# Side-chain replacements in a minibinder against a chagasin domain protein

The target is the proteinase inhibitor I42 chagasin domain-containing protein from Mariniradius.

Target sequence: MKTLSEPNHGSEQLFQPKEHFKIELTSNPSTGYIWEVTKIDPSMLLMVYEDQIRYTSEKIGLGSLMIFEFEALKSGETDLELIYRRTWDPNSVMNRFYIKIQIQ

Starting minibinder: MRIDVEVERDPSSPSGLSARVRVSGEQDYDDKMELLEKVKRGIEEELGVELPPSYLARFRDGTVRYQARTEDGRVIDIEFPIIIQ

The predicted pose of the binder on its target:
Amino acid sequence: MKTLSEPNHGSEQLFQPKEHFKIELTSNPSTGYIWEVTKIDPSMLLMVYEDQIRYTSEKIGLGSLMIFEFEALKSGETDLELIYRRTWDPNSVMNRFYIKIQIQ
Amino acid sequence: MRIDVEVERDPSSPSGLSARVRVSGEQDYDDKMELLEKVKRGIEEELGVELPPSYLARFRDGTVRYQARTEDGRVIDIEFPIIIQ
């Protein structure tokens, strides 16, 4: 299963129908910011799993890894975008993750 | 890993269902997939339906939000804690 992360922002990805992939993005839960899927075509991609794994680091304090898993559904081209923002303030965008996806 | 899932009808719940989930320790990805399969089967058994393979599960802060839609369009959206024992 392919795993994408921050360095893959802005990339073009190739999958086959029924192929699964993950996106793993870091967050700081103490600030109230989380990653949210904000652009997805449900005819092309299905998000099947979301997780947040919290951890403690002596250097940076509390952190978390947010994990999103998708299934590619049918051939074609689609986009996927996630936004790092506070849930109560959609205008509080701090970061963005975007990929273009080819399914074939 | 021990994963115990009980799904029951609950008129006070928005979806009319509730789940009780107990586990023996911290769960890795495979444990979470097993947990979700047991939740799906519990819902299917309780409602007498078969759920599509497509559903969303969100694990956050020791809580699971499970979302599914039956073939006839009924929305199932339940939220439950994972209790470590």
């Amino acid at each position: 299963m392919k795993t994408l992360s921050e360095p893959n922002h802005g990339s073009e990805q190739l999958f086959q129908p029924k192929e699964h992939f993950k996106i793993e993005l870091t967050s700081n839960p103490s600030t109230g910011y989380i990653w949210e899927v904000t652009k997805i075509d449900p005819s092309m991609l299905l998000m099947v799993y979301e997780d947040q794994i919290r951890y403690t680091s002596e250097k940076i304090g509390l952190g978390s890894l947010m994990i999103f898993e998708f299934e590619a559904l049918k051939s074609g081209e689609t986009d996927l975008e996630l936004i790092y923002r506070r849930t109560w303030d959609p205008n509080s965008v701090m970061n963005r993750f975007y990929i273009k996806i080819q399914i074939q | 890993m021990r994963i115990d899932v009980e799904v029951e009808r609950d008129p006070s719940s928005p979806s009319g269902l509730s789940a009780r989930v107990r586990v023996s320790g911290e769960q890795d990805y495979d444990d979470k997939m097993e947990l979700l399969e047991k939740v799906k089967r519990g819902i299917e058994e309780e409602l007498g339906v078969e759920l599509p393979p497509s559903y969303l599960a969100r694990f956050r802060d020791g809580t699971v939000r499970y979302q599914a839609r039956t073939e006839d369009g009924r929305v199932i959206d339940i939220e439950f804690p994972i209790i470590i024992q």

Every structure and outcome here is a computed prediction, not a laboratory measurement.

## Round 1: M33F

Does M33F outperform the starting design at binding?

Prediction: No, it underperforms badly. M33, in the binder's first helix, rests against target Y49. With phenylalanine, no reliable complex emerges, suggesting that a rigid ring cannot fit where flexible methionine does. The start remains the working design, the best so far.

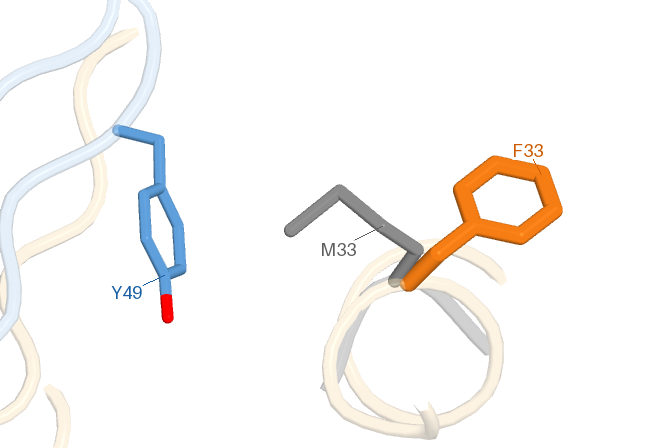
M33F overlaid on the earlier pose near target Y49, with the old side chain gray, the new one orange and target residues blue. These views use one predicted model apiece and draw its polar contacts as dashes; some don't hold up in repeat predictions, and the text doesn't count them.

## Round 2: A57Y

Would A57Y likely compromise the binder's hold on the target?

Prediction: Yes, severely. A57, in the binder's third strand, forms a backbone hydrogen bond with target E50. Tyrosine has the same backbone atoms, yet the variant's placement becomes uncertain. Its bulk may keep the strands from pairing.

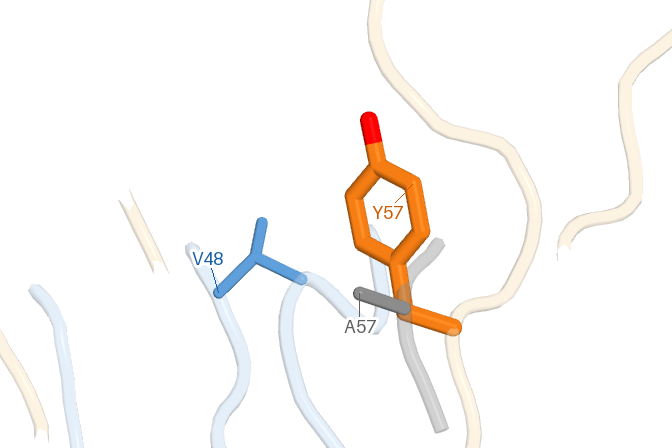
A57Y beside target V48.

## Round 3: Y29K

Does Y29K bind more tightly than the working design?

Prediction: No, far less tightly. Y29, in the first helix, lies against target K22 and Y49 and hydrogen-bonds to E69. Lysine could in principle pair with E69, but no dependable binding mode appears. The ring's broad surface probably matters.

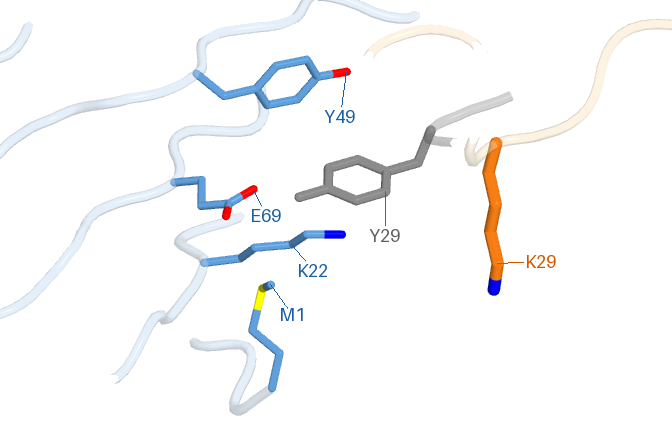
Y29K overlaid on the earlier pose near target K22, Y49 and E69.

## Round 4: K32S

Does K32S outperform the working design?

Prediction: No, it falls far behind. The helix residue K32 leans on target Y49 and D51 and forms a salt bridge with D51. The serine variant has no settled pose, plausibly because both reach and charge are gone.

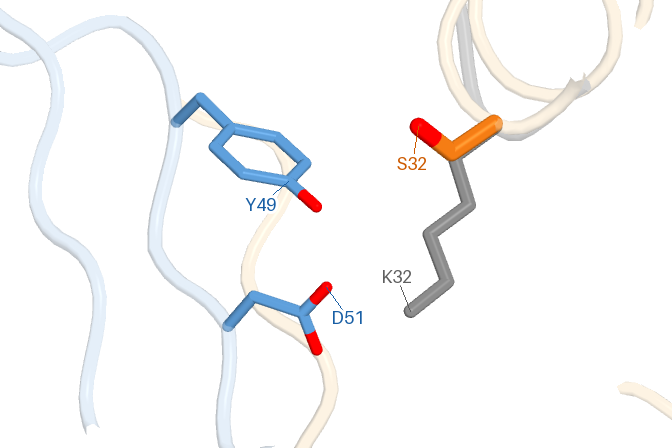
K32S overlaid on the earlier pose near target Y49 and D51.

## Round 5: Y29I

Would Y29I likely loosen the binder's grip?

Prediction: Yes, greatly. Isoleucine is hydrophobic, but it lacks tyrosine's flat face for target K22 and Y49 and its hydroxyl for E69. The complex cannot be modelled with confidence, so hydrophobicity alone seems insufficient.

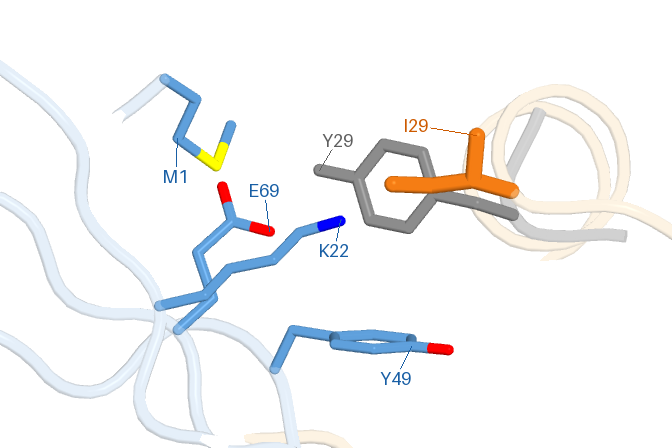
Y29I overlaid on the earlier pose near target K22, Y49 and E69.

## Round 6: K32E

Does K32E bind more tightly than the working design?

Prediction: No, much less tightly. Glutamate puts a negative charge where lysine paired with target D51, and no convincing pose remains. Repulsion may contribute, though neutral serine also fares poorly, pointing to the loss of lysine itself.

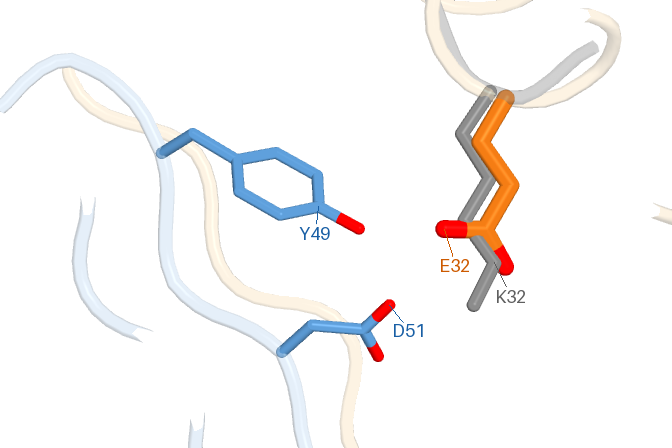
K32E overlaid on the earlier pose near target Y49 and D51.

## Round 7: M33V

Does M33V outperform the working design?

Prediction: No, it is far weaker, with no trustworthy docking. Valine is short, branched and less comfortable in helices. Taken with M33F, this suggests that meeting target Y49 from here takes a long, flexible chain.

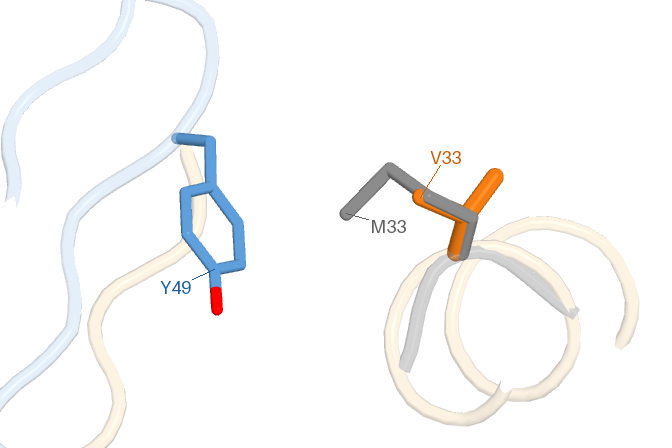
M33V overlaid on the earlier pose near target Y49.

## Round 8: R60Q

Would R60Q likely compromise the binder's hold?

Prediction: Yes, the hold probably weakens. R60, in the third strand, forms a salt bridge with target E50. Neutral glutamine cannot reproduce that attraction, which may explain the setback, though its pose is too uncertain to interpret.

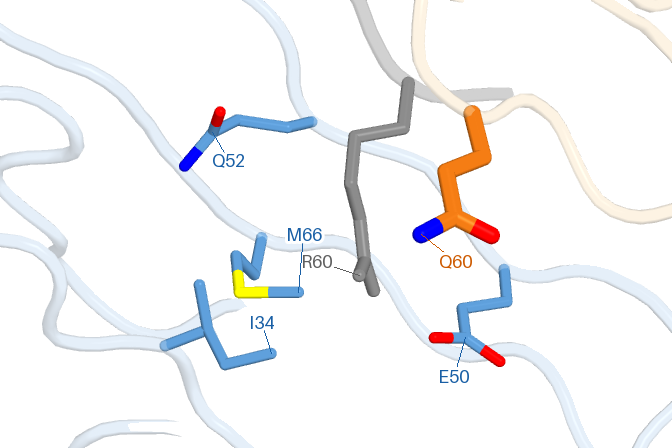
R60Q near target E50, Q52 and M66.

## Round 9: Y55R

Does Y55R bind more tightly than the working design?

Prediction: Yes, far more tightly. Y55, in the loop before the binder's third strand, only grazes target L46, M47 and V48. Arginine instead hydrogen-bonds to the V48 backbone. Binder L56 gains packing against target V48 and Y49, while binder K32 loses its packing on D51.

Arginine's long side chain ends in hydrogen-bond donors well suited to backbone oxygens, and it may anchor this end of the strand pairing. Y55R is carried into the working design.

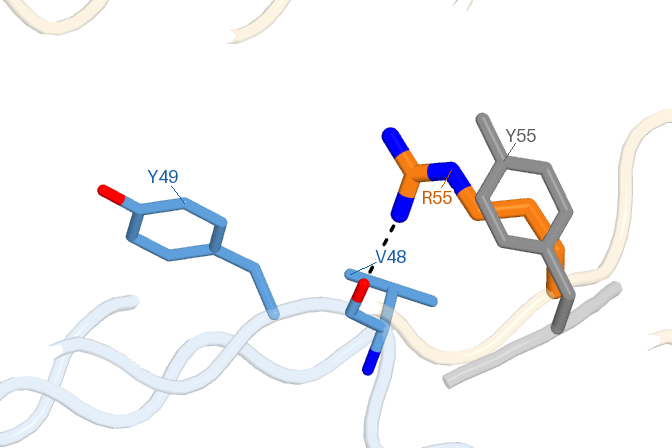
Y55R beside target V48 and Y49.

## Round 10: M33K

Does M33K outperform the working design, which now carries Y55R?

Prediction: No, they perform alike. Lysine, long and unbranched like methionine, keeps the contact with target Y49 and adds a salt bridge to E69. Binder K32 gains packing on Y49 and D51, and binder L36 on Y49. The cost of shielding a charge from water may offset these gains. M33 stays.

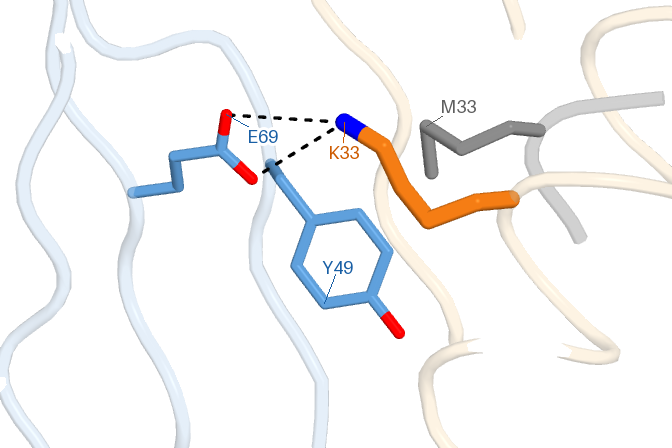
M33K beside target Y49 and E69.

## Round 11: Y29D

Would Y29D likely weaken the binder's hold?

Prediction: Yes, drastically, leaving no reliable pose. Aspartate is probably too short to cover target K22 and Y49 as tyrosine does, and it offers E69 a like charge in place of a hydrogen-bond donor.

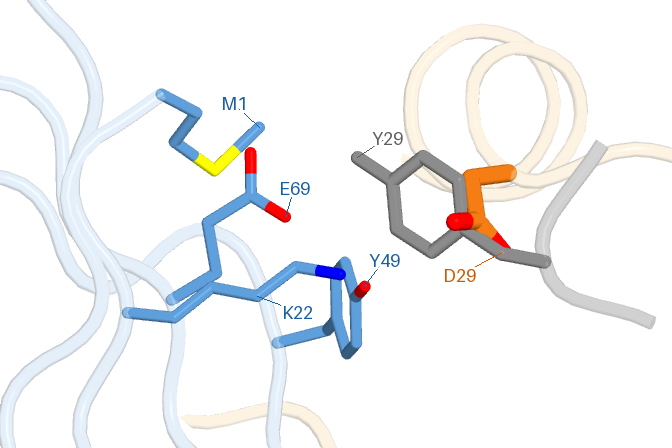
Y29D near target K22, Y49 and E69.

## Round 12: F59Q

Does F59Q bind more tightly than the working design?

Prediction: No, far less tightly. F59, in the third strand, presses against target Y49 and D51 while its backbone hydrogen-bonds to E50 and Q52. Glutamine could keep those backbone bonds, yet the docking becomes doubtful. The nonpolar ring seems to support the pairing.

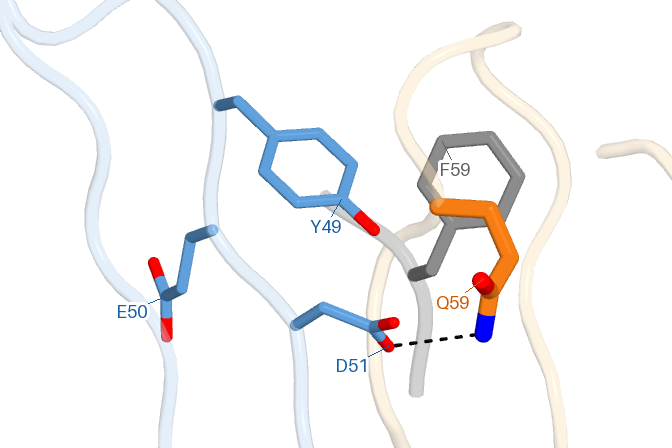
F59Q near target Y49, E50 and D51.

## Round 13: Y29E

Does Y29E outperform the working design?

Prediction: No, it trails by a wide margin, without a credible pose. Glutamate reaches farther than aspartate and might attract target K22, but it cannot copy tyrosine's packing on Y49 or its bond to E69. Positive, negative and aliphatic replacements all fall short, suggesting that the ring, the hydroxyl or both are needed.

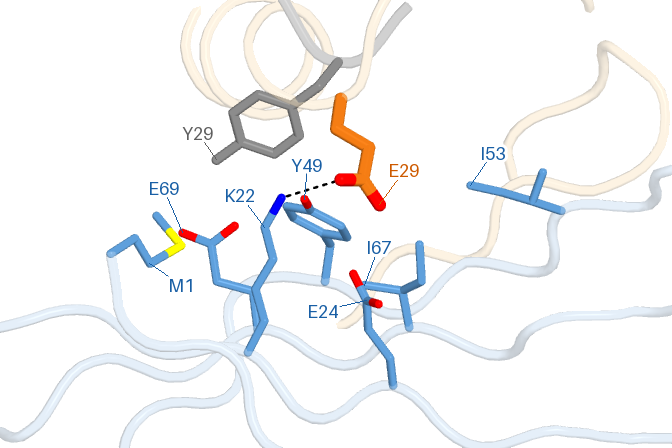
Y29E near target K22, E24, Y49 and E69.

## Round 14: F59K

Would F59K likely compromise the binder's hold?

Prediction: Yes, heavily. Target D51 might seem a natural partner for lysine, but no well-defined complex forms. As with glutamine, a flexible chain with a polar tip appears to be a poor substitute for phenylalanine against target Y49.

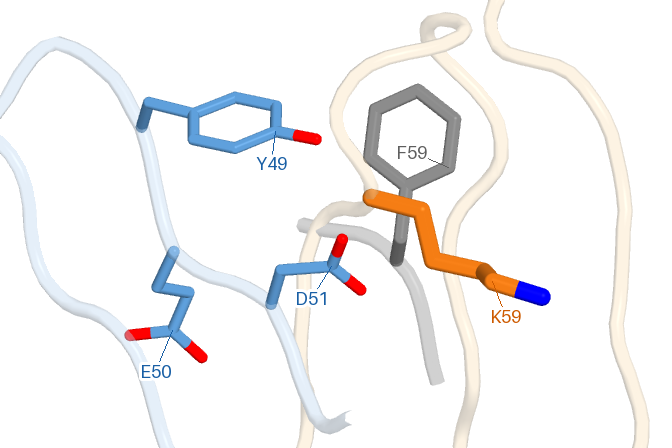
F59K near target Y49, E50 and D51.

## Round 15: S54E

Does S54E bind more tightly than the working design?

Prediction: No, less tightly. The binder's loop residue S54 only brushes target L46, whereas glutamate settles against it. Binder R58 also loses a salt bridge to target E50. A charge beside nonpolar leucine may be unfavorable, but these contacts do not establish the cause. S54 stays.

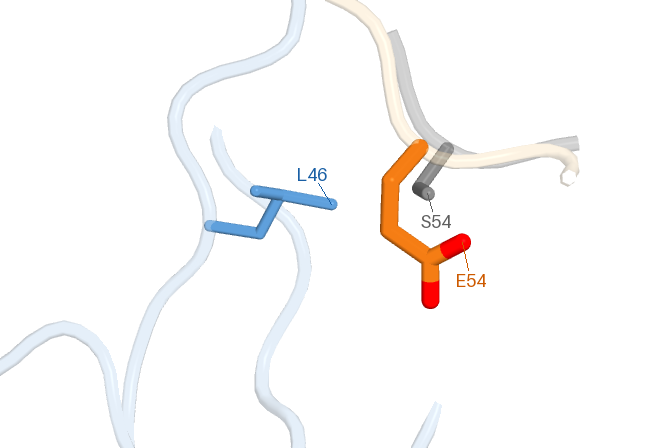
S54E beside target L46.

## Round 16: R58K

Does R58K outperform the working design?

Prediction: Yes, it outperforms. R58, in the third strand, both lies against target E50 and forms a salt bridge with it. Lysine keeps only the packing, so the contacts do not explain the gain. That bridge appears dispensable, which also makes its loss a doubtful explanation for S54E. The working design becomes Y55R+R58K.

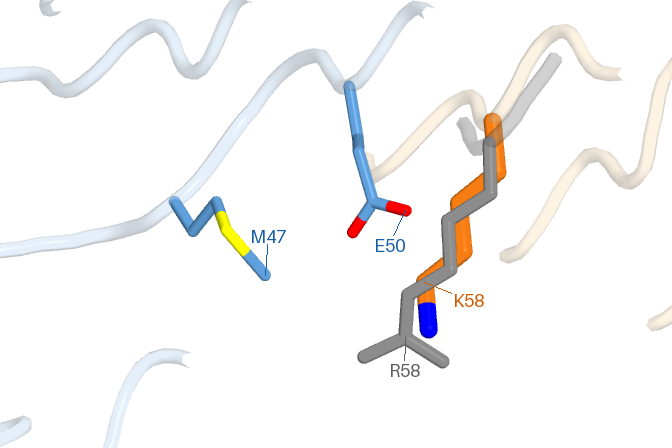
R58K beside target M47 and E50.

## Round 17: M33K

Would M33K likely compromise the hold of the Y55R+R58K design?

Prediction: Yes, it probably does. Lysine again rests on target Y49 and forms a salt bridge with E69, and binder L36 again gains contact with Y49. The contacts do not account for the decline, but the same replacement can evidently fare differently in another background. M33 stays.

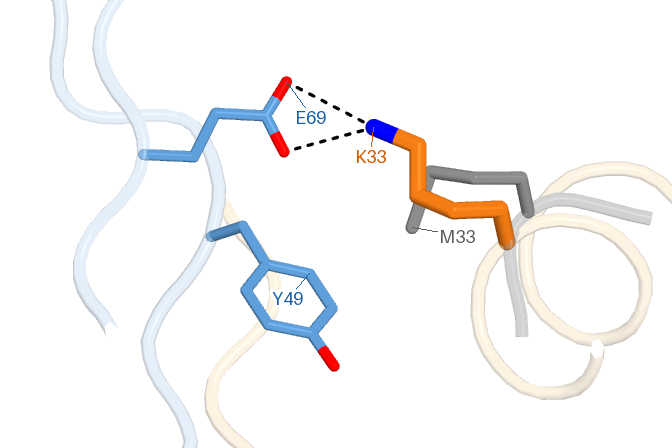
M33K next to target Y49 and E69.

## Round 18: R55Y

Does R55Y bind more tightly than the working design?

Prediction: No, far less tightly. Restoring tyrosine removes the hydrogen bond to the target's V48 backbone and leaves only glancing contact with M47 and V48. This mirrors round 9 and shows that arginine's predicted benefit persists alongside K58. R55 stays.

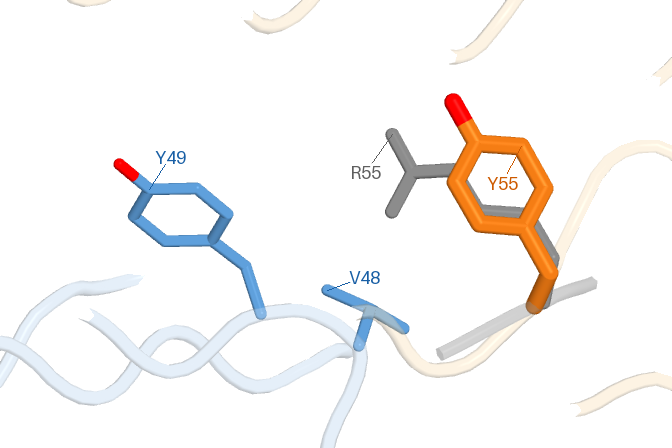
R55Y beside target V48 and Y49.

## Round 19: F59Y

Does F59Y outperform the working design?

Prediction: No, it underperforms greatly. Tyrosine adds only a hydroxyl to the ring that meets target Y49 and D51, yet the pose becomes unreliable. The site may lack room for that group or a partner for it. Every replacement tried here adds polarity, suggesting a need for a strictly nonpolar side chain.

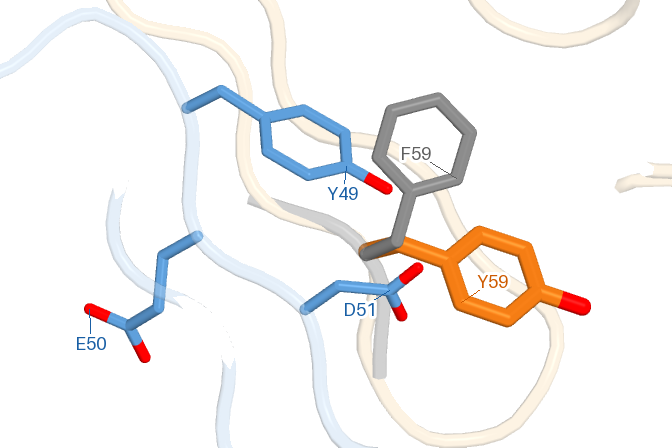
F59Y overlaid on the earlier pose near target Y49, E50 and D51.

## The final design

The best design overall is Y55R+R58K. Its interface is modelled with confidence, and it is predicted to bind far better than the start.

Final sequence: MRIDVEVERDPSSPSGLSARVRVSGEQDYDDKMELLEKVKRGIEEELGVELPPSRLAKFRDGTVRYQARTEDGRVIDIEFPIIIQ

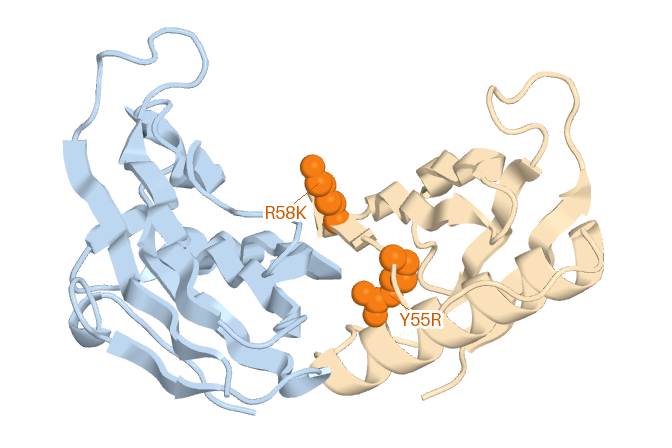
The final complex, with the target pale blue, the binder pale orange and the side chains that differ from the start as orange spheres.

## What this target wants from a binder

The predictions favor a binder strand paired with the target's strand from V48 to Q52, through backbone hydrogen bonds from binder A57 and F59. Position 57 seems to need a small side chain, although only tyrosine is tested against alanine. Arginine at binder position 55 extends the hydrogen bonding to the V48 backbone and brings the largest predicted gain.

Around target Y49, the predictions favor close packing by binder Y29, M33, L56 and F59. Position 29 prefers tyrosine, which also reaches target K22 and E69. Position 59 prefers phenylalanine, even over tyrosine. Position 33 prefers a long, unbranched chain, with methionine matching or beating lysine.

Among charged residues, the predictions favor binder K32 opposite target D51 and binder R60 opposite E50, with lysine ahead of arginine at 58. Binder D61 pairs with target R54, but its importance is untested.

The replacements to avoid, by these predictions, are those that remove the ring at 29, add polarity at 59, drop the positive charge at 32 or 60, or put bulk at 57, a ring or short branch at 33, or glutamate at 54. An extra salt bridge is no guarantee of progress: M33K adds one without improving predicted binding, while R58K gives one up and improves it.